Biochemist: The target is the divalent-cation tolerance protein CutA from Caenorhabditis.

Target sequence: MSIPAVKMVLVYVTAPSKEVAMKLARTTVAESLVACANVIPGATSIYMWKGKVEEDREHVVVMKTVSSNVEELSKRVRSLHPAETPCFITLPIEKATTDFADWIIDSTKKTPDISIN

Starting binder sequence: GERLSEEERRRRAEEARERMREIMIAAKELSEEARREGDDPAEDSALEVMLELVRLKNRAHRAGPEELREILEELEELAREIEAQAAEYRRRHQ

Structure prediction before any mutation:
Amino acid sequence: MSIPAVKMVLVYVTAPSKEVAMKLARTTVAESLVACANVIPGATSIYMWKGKVEEDREHVVVMKTVSSNVEELSKRVRSLHPAETPCFITLPIEKATTDFADWIIDSTKKTPDISIN
Amino acid sequence: GERLSEEERRRRAEEARERMREIMIAAKELSEEARREGDDPAEDSALEVMLELVRLKNRAHRAGPEELREILEELEELAREIEAQAAEYRRRHQ
Repeated sequence: MSIPAVKMVLVYVTAPSKEVAMKLARTTVAESLVACANVIPGATSIYMWKGKVEEDREHVVVMKTVSSNVEELSKRVRSLHPAETPCFITLPIEKATTDFADWIIDSTKKTPDISIN
Repeated sequence: GERLSEEERRRRAEEARERMREIMIAAKELSEEARREGDDPAEDSALEVMLELVRLKNRAHRAGPEELREILEELEELAREIEAQAAEYRRRHQ
């Protein structure tokens, strides 16, 4: 009645190039693993690796999906991503507007759900 | 009258659903095979069919019987497109 919580997540992935980021975004949306994906250029990744500070130019791919898709999504991202261990993390979506949440749920169904009145 | 129109709408919706499923399977299989073979243009072309199916799915959600008929026509065009893509792919890779 008043607790309509399908668990949803924001998924954060980094990609080494625009081409990889676009492939991740297009493929996961096309397969209904995510409702949408934002490709954000211009990230600089700074980290310590083997005693040295490294800097890489990357793209960020932010995806919105339901929690039940995360396992399959993570496997798909790994298969598409050139890195052996790609950055893939999820953040719970605390709230979304009702219409947007409904849209995420509808968009992540793999079998077409055609409602006719 | 109204009852017959609703029955036709339901029939077309079921047909569209089944056709979308069939086309999606074919397009996904081609996209994955092309990816494995490093044929980026073929992979991207098949992926475009998949994205178009998502667009048609969204249109079908509230479609009346005439719009469902139009969607069915578009689905037949997509089916021919993916069949042509698959045939071309097989020629290039066999």

Structural biologist: Every structure and binding effect we discuss is computed, not measured.

Biochemist: The first variant combines A16L, N58H and H61L. Binder A16 grazes target I114, N58 has no steady partner, and H61 brushes target D113 and S115. What happens?

Structural biologist: The swaps are expected to help, so this becomes the incumbent, the design we build on. L16 packs against target I114, and L61 against target D113. H58 rests on target W103 and S107, hydrogen-bonding to the serine. Fuller packing probably contributes, though no single swap can take the credit.

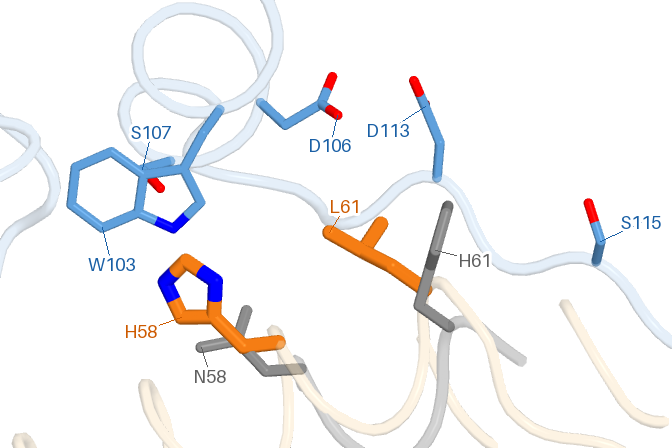
H61L and N58H near target W103, S107 and D113, with old side chains gray, new ones orange and target residues blue. The close-ups each come from a single predicted structure, whose polar contacts are dashed; the text goes by what most predictions agree on, which may be fewer bonds.

Biochemist: What about M24F? That methionine, in the binder's first helix, only skims target A30.

Structural biologist: This is expected to help too, and it stays. F24 packs against target E31, which also gains a salt bridge with binder K28. The broad, rigid ring likely covers surface that methionine leaves open.

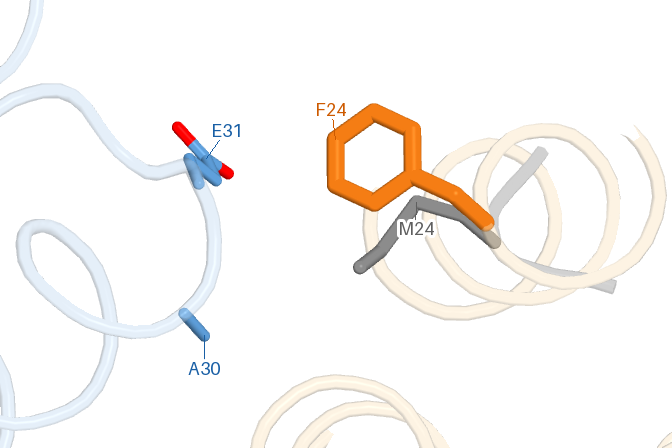
M24F beside target A30 and E31.

Biochemist: And R35A with E43D? R35 touches target L80 and hydrogen-bonds to the target's S79 backbone, close to its like-charged R76. E43, in the second helix, forms a salt bridge with target K23.

Structural biologist: The pair is expected to hurt badly. The binder can't be placed reliably, so there are no new contacts to read. Removing arginine's contacts while shortening the acid may loosen this end of the interface.

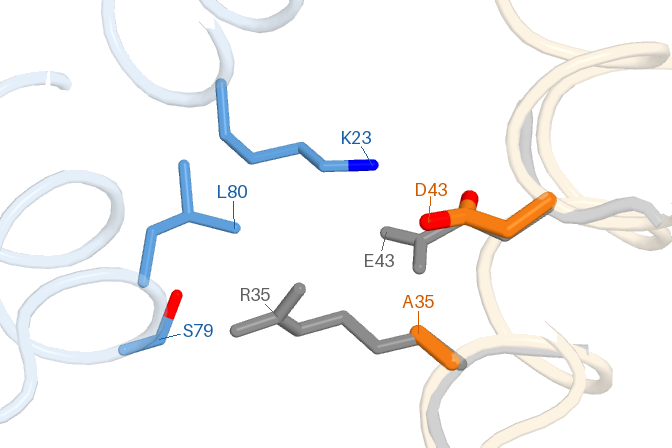
R35A and E43D laid onto the incumbent's pose, near target K23, S79 and L80.

Biochemist: Take A34Y with M50F. Binder A34 has no consistent contact, while M50 lies against target A30 and E31.

Structural biologist: They are expected to hurt a great deal, and no dependable binding arrangement emerges. A ring at 50 might crowd the target helix, but the tyrosine could also be responsible.

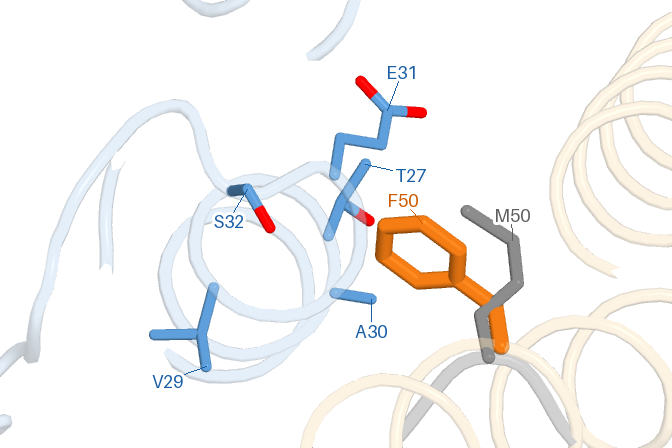
M50F overlaid on the incumbent's pose, beside target A30 and E31.

Biochemist: How about M50Y with H58Q? M50 has those same partners, and H58 packs and hydrogen-bonds with target W103 and S107.

Structural biologist: This variant is also expected to hurt severely, leaving the binder's position uncertain. Tyrosine may be too bulky, or glutamine a poor substitute for a ring against tryptophan.

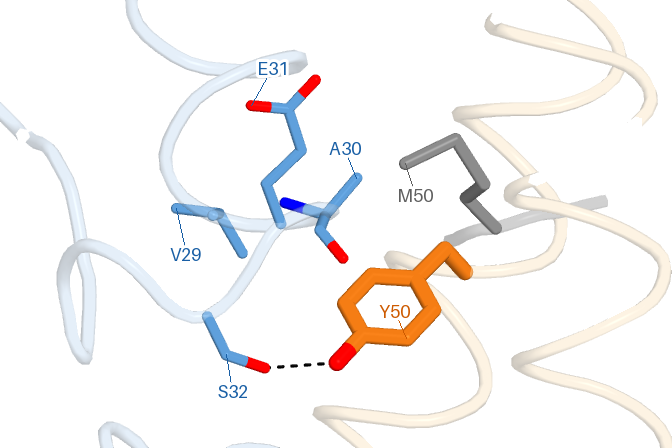
M50Y near target V29, A30, E31 and S32.

Biochemist: What do R21L and A26R do? Neither original residue, both in the binder's first helix, steadily touches the target.

Structural biologist: They are expected to help, and both join the incumbent. L21 just brushes target T111, and binder R26 finds no steady partner. Elsewhere, binder R10, F24 and K57 gain packing on target I116, K110 and T111, respectively. The swapped residues' own contacts don't explain the gain, which may be indirect.

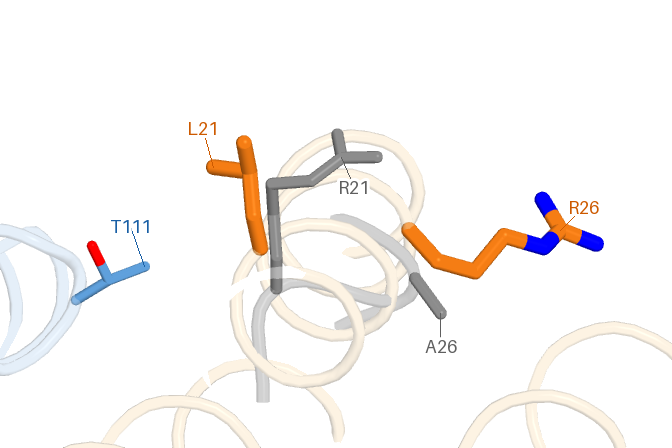
R21L and A26R, shown with target T111.

Biochemist: Consider K57R. This second-helix lysine hydrogen-bonds to target S32 and the backbone of target S107 and K109, and packs against target T111 and P112.

Structural biologist: Although it keeps the charge, it is expected to hurt. Arginine still bonds to target S32 and K109, but trades the target's S107 backbone for that of D106, and its T111 packing for K109. Binder R10, M20 and F24 lose contacts along the target's tail. Lysine's compact tip probably fits this site better.

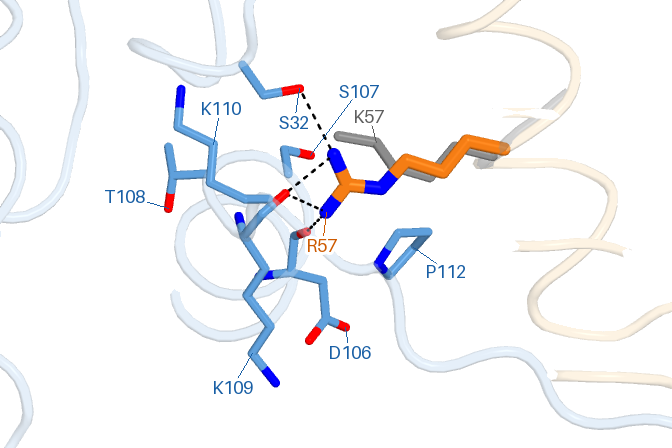
K57R among target S32, D106, S107, K109 and P112.

Biochemist: What of E43K with L61M? E43 pairs with target K23, and L61 now sits on target D106 and P112.

Structural biologist: Together they are expected to hurt sharply. M61 keeps leucine's partners, but K43 has no steady contact, and binder D44 also loses its bridge to target K23. Putting a positive charge near that lysine is the likelier culprit, though it isn't isolated.

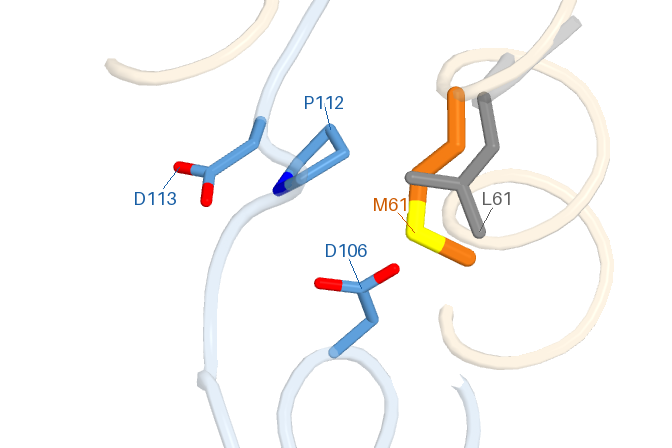
L61M near target D106, P112 and D113.

Biochemist: Suppose M50F comes with H58Q. In the incumbent, M50 touches target A30, while H58 contacts target W103 and S107.

Structural biologist: That is expected to hurt greatly, and it yields no trustworthy complex. Both swaps have appeared in other poor combinations, so either or both could be at fault.

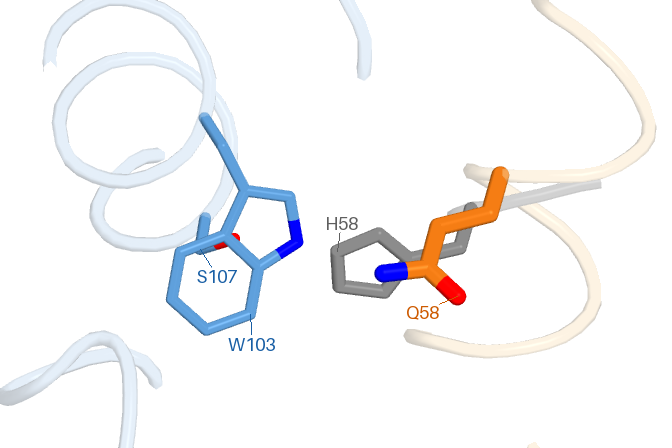
H58Q superimposed on the incumbent's pose, with target W103 and S107.

Biochemist: And M50F, K57Y and H58Q together? That also replaces the lysine bonded to target S32 and the target backbone.

Structural biologist: Again the swaps are expected to hurt badly, with no reliable placement. Tyrosine offers no rescue, and probably can't reproduce lysine's hydrogen bonds.

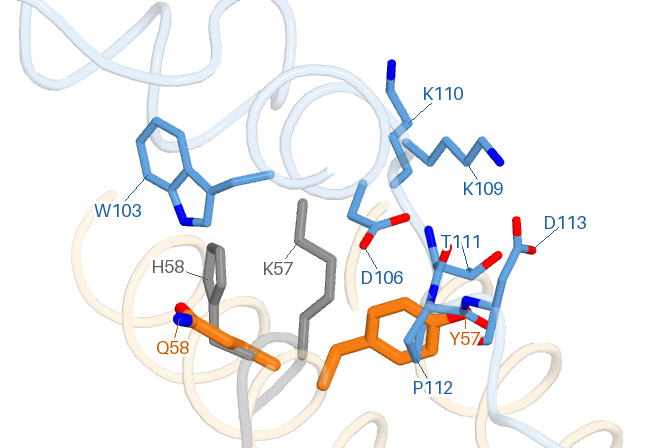
K57Y and H58Q laid onto the incumbent's pose, near target W103, K109 and P112.

Biochemist: How does E48W with L51V fare? In the second helix, E48 forms a salt bridge with target R26, and L51 leans on target A30.

Structural biologist: It is expected to hurt heavily, and where the binder sits is unclear. Tryptophan removes a matching charge, while valine is shorter and less suited to helices. Either could matter.

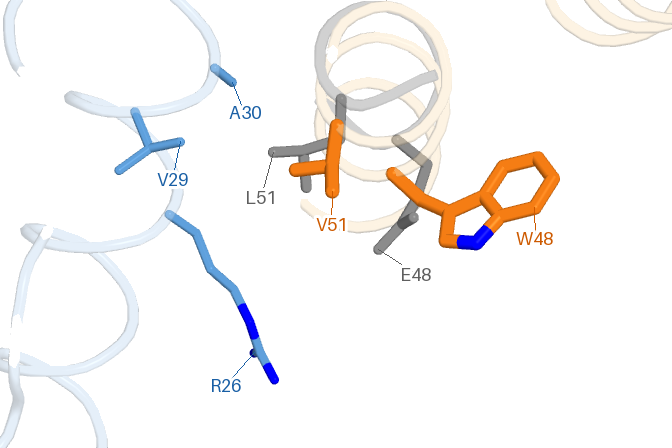
L51V and E48W overlaid on the incumbent's pose, with target R26, V29 and A30.

Biochemist: Now R10Q, L16E and R17G, in the first helix. R10 packs against target I116, L16 against target P112 and I114, and R17 against target T111 and P112.

Structural biologist: The trio is expected to hurt severely. None of the new residues holds a contact, and the binder shifts, with L21 settling on target T111 and P112. Lost packing along the tail is a plausible cause, and glycine may also weaken the helix.

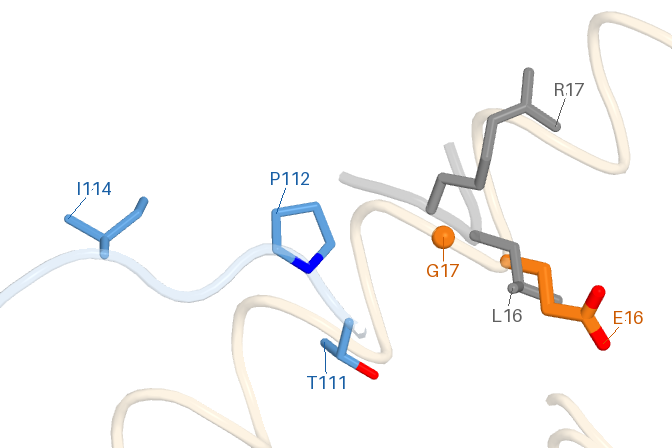
R17G and L16E near target T111, P112 and I114.

Biochemist: What about R17E with D44E? R17 rests on target T111 and P112, and D44 pairs with target K23.

Structural biologist: They are expected to hurt, despite some new contacts. E44 bridges target K23 and R26. E17 packs along target P112 to I114 and bonds to the backbone of target I114 and S115. However, it lies near the target's negative D113, and binder R9 and R10 let go of target I116. Those costs may outweigh the gains.

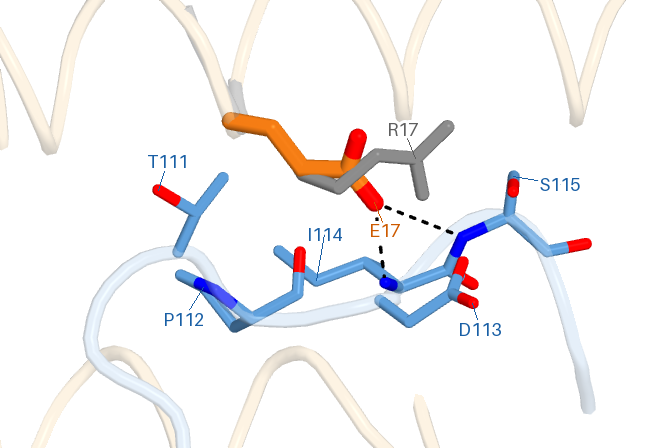
R17E alongside target P112, D113, I114 and S115.

Biochemist: Take E8L with E43Y. Binder E8 has no steady partner, and E43 has its salt bridge to target K23.

Structural biologist: This variant is expected to help and becomes the incumbent. Y43 packs against target K23 and hydrogen-bonds to target T27, while binder D40 and D44 gain bridges to target K23 and R26, respectively. L8 makes no steady contact. I suspect the tyrosine, which adds packing while nearby acids handle the charges, but L8 could contribute.

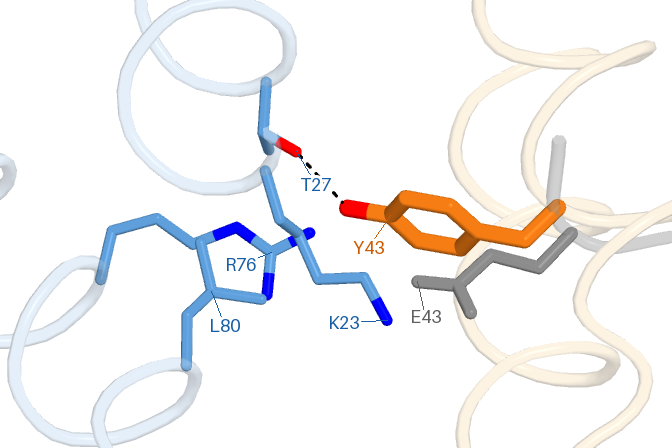
E43Y among target K23, T27, R76 and L80.

Biochemist: And Y43M, replacing that tyrosine against target K23 and T27?

Structural biologist: The swap is expected to hurt. Methionine still touches target K23 but loses the bond to target T27, and binder K28 loses its bridge to target E31. This suggests that tyrosine's hydroxyl or ring shape matters beyond simple greasiness.

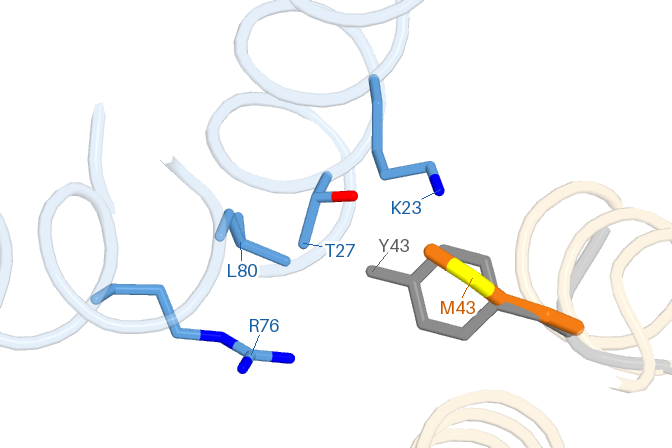
Y43M with target K23, T27, R76 and L80.

Biochemist: What happens with R17Y and L61V? R17 touches target T111 and P112, and L61 touches target D106 and P112.

Structural biologist: They are expected to hurt a great deal. Y17 packs on target D113 and I114 instead, and V61 only grazes target S115 to N117. Both leave target P112, so the tail probably sits less well between the helices.

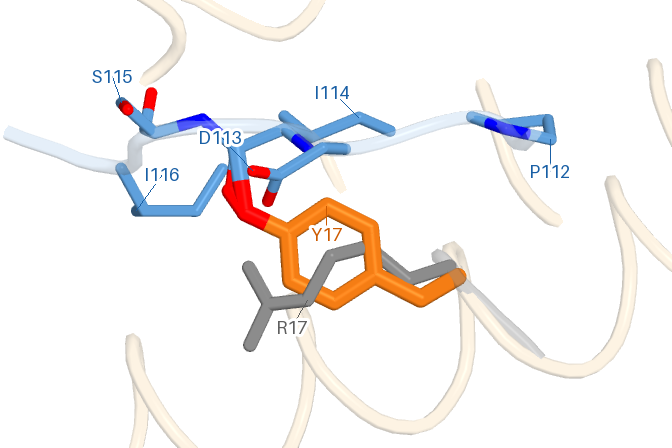
R17Y near target P112, D113 and I114, with the old binder laid onto the new pose.

Biochemist: Consider M50R with H58N. They replace the binder's methionine on target A30 and its histidine on target W103 and S107.

Structural biologist: That pair is expected to hurt badly, with no credible placement. Burying a charge at 50 or losing the ring at 58 could explain it.

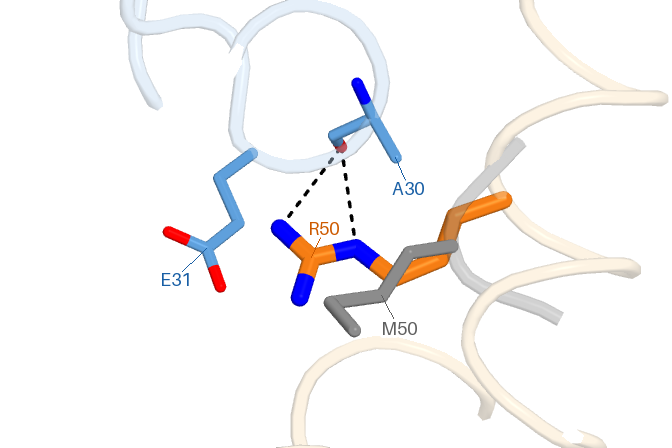
M50R beside target A30 and E31.

Biochemist: How about E6R? That glutamate, near the binder's start, touches target N117.

Structural biologist: It is expected to make little difference, so the incumbent stands. R6 merely brushes target I116. This peripheral position probably contributes little.

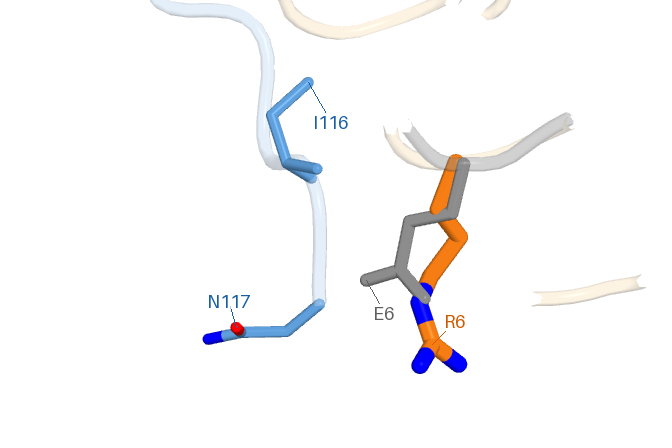
E6R near target I116 and N117.

Biochemist: Which design comes out best?

Structural biologist: The best design carries E8L, A16L, R21L, M24F, A26R, E43Y, N58H and H61L, and is predicted to bind far better than the start.

Final sequence: GERLSEELRRRRAEELRERMLEIFIRAKELSEEARREGDDPAYDSALEVMLELVRLKHRALRAGPEELREILEELEELAREIEAQAAEYRRRHQ

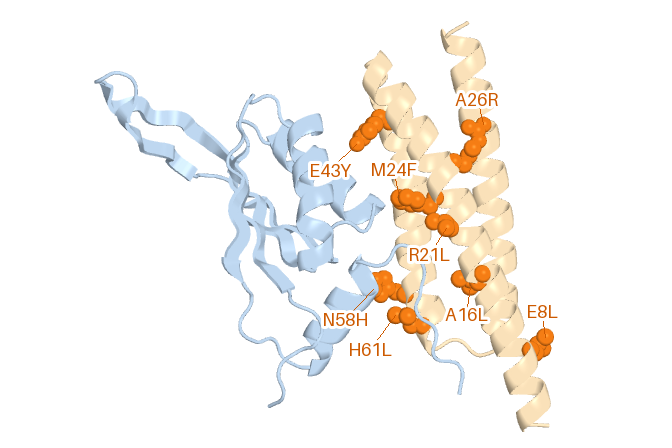
The whole final complex, with the target pale blue, the binder pale orange and changed side chains as orange spheres.

Biochemist: So what does this target want from a binder?

Structural biologist: The predictions favor aliphatic side chains at binder 47, 50, 51 and 54 around target A30, with phenylalanine at 24 against target E31. They favor acids at 40, 44 and 48 facing target K23 and R26, and tyrosine at 43 reaching target T27. Lysine at 57 bonds to the target backbone, histidine at 58 meets target W103 and S107, and binder L16, R17, M20 and L61 enclose target P112.

They disfavor arginine at 57 and methionine at 43. Rings or charge at 50, amides at 58, lysine at 43 and stripping the side chains that hold the target's tail also look risky, although that evidence comes only from combined swaps.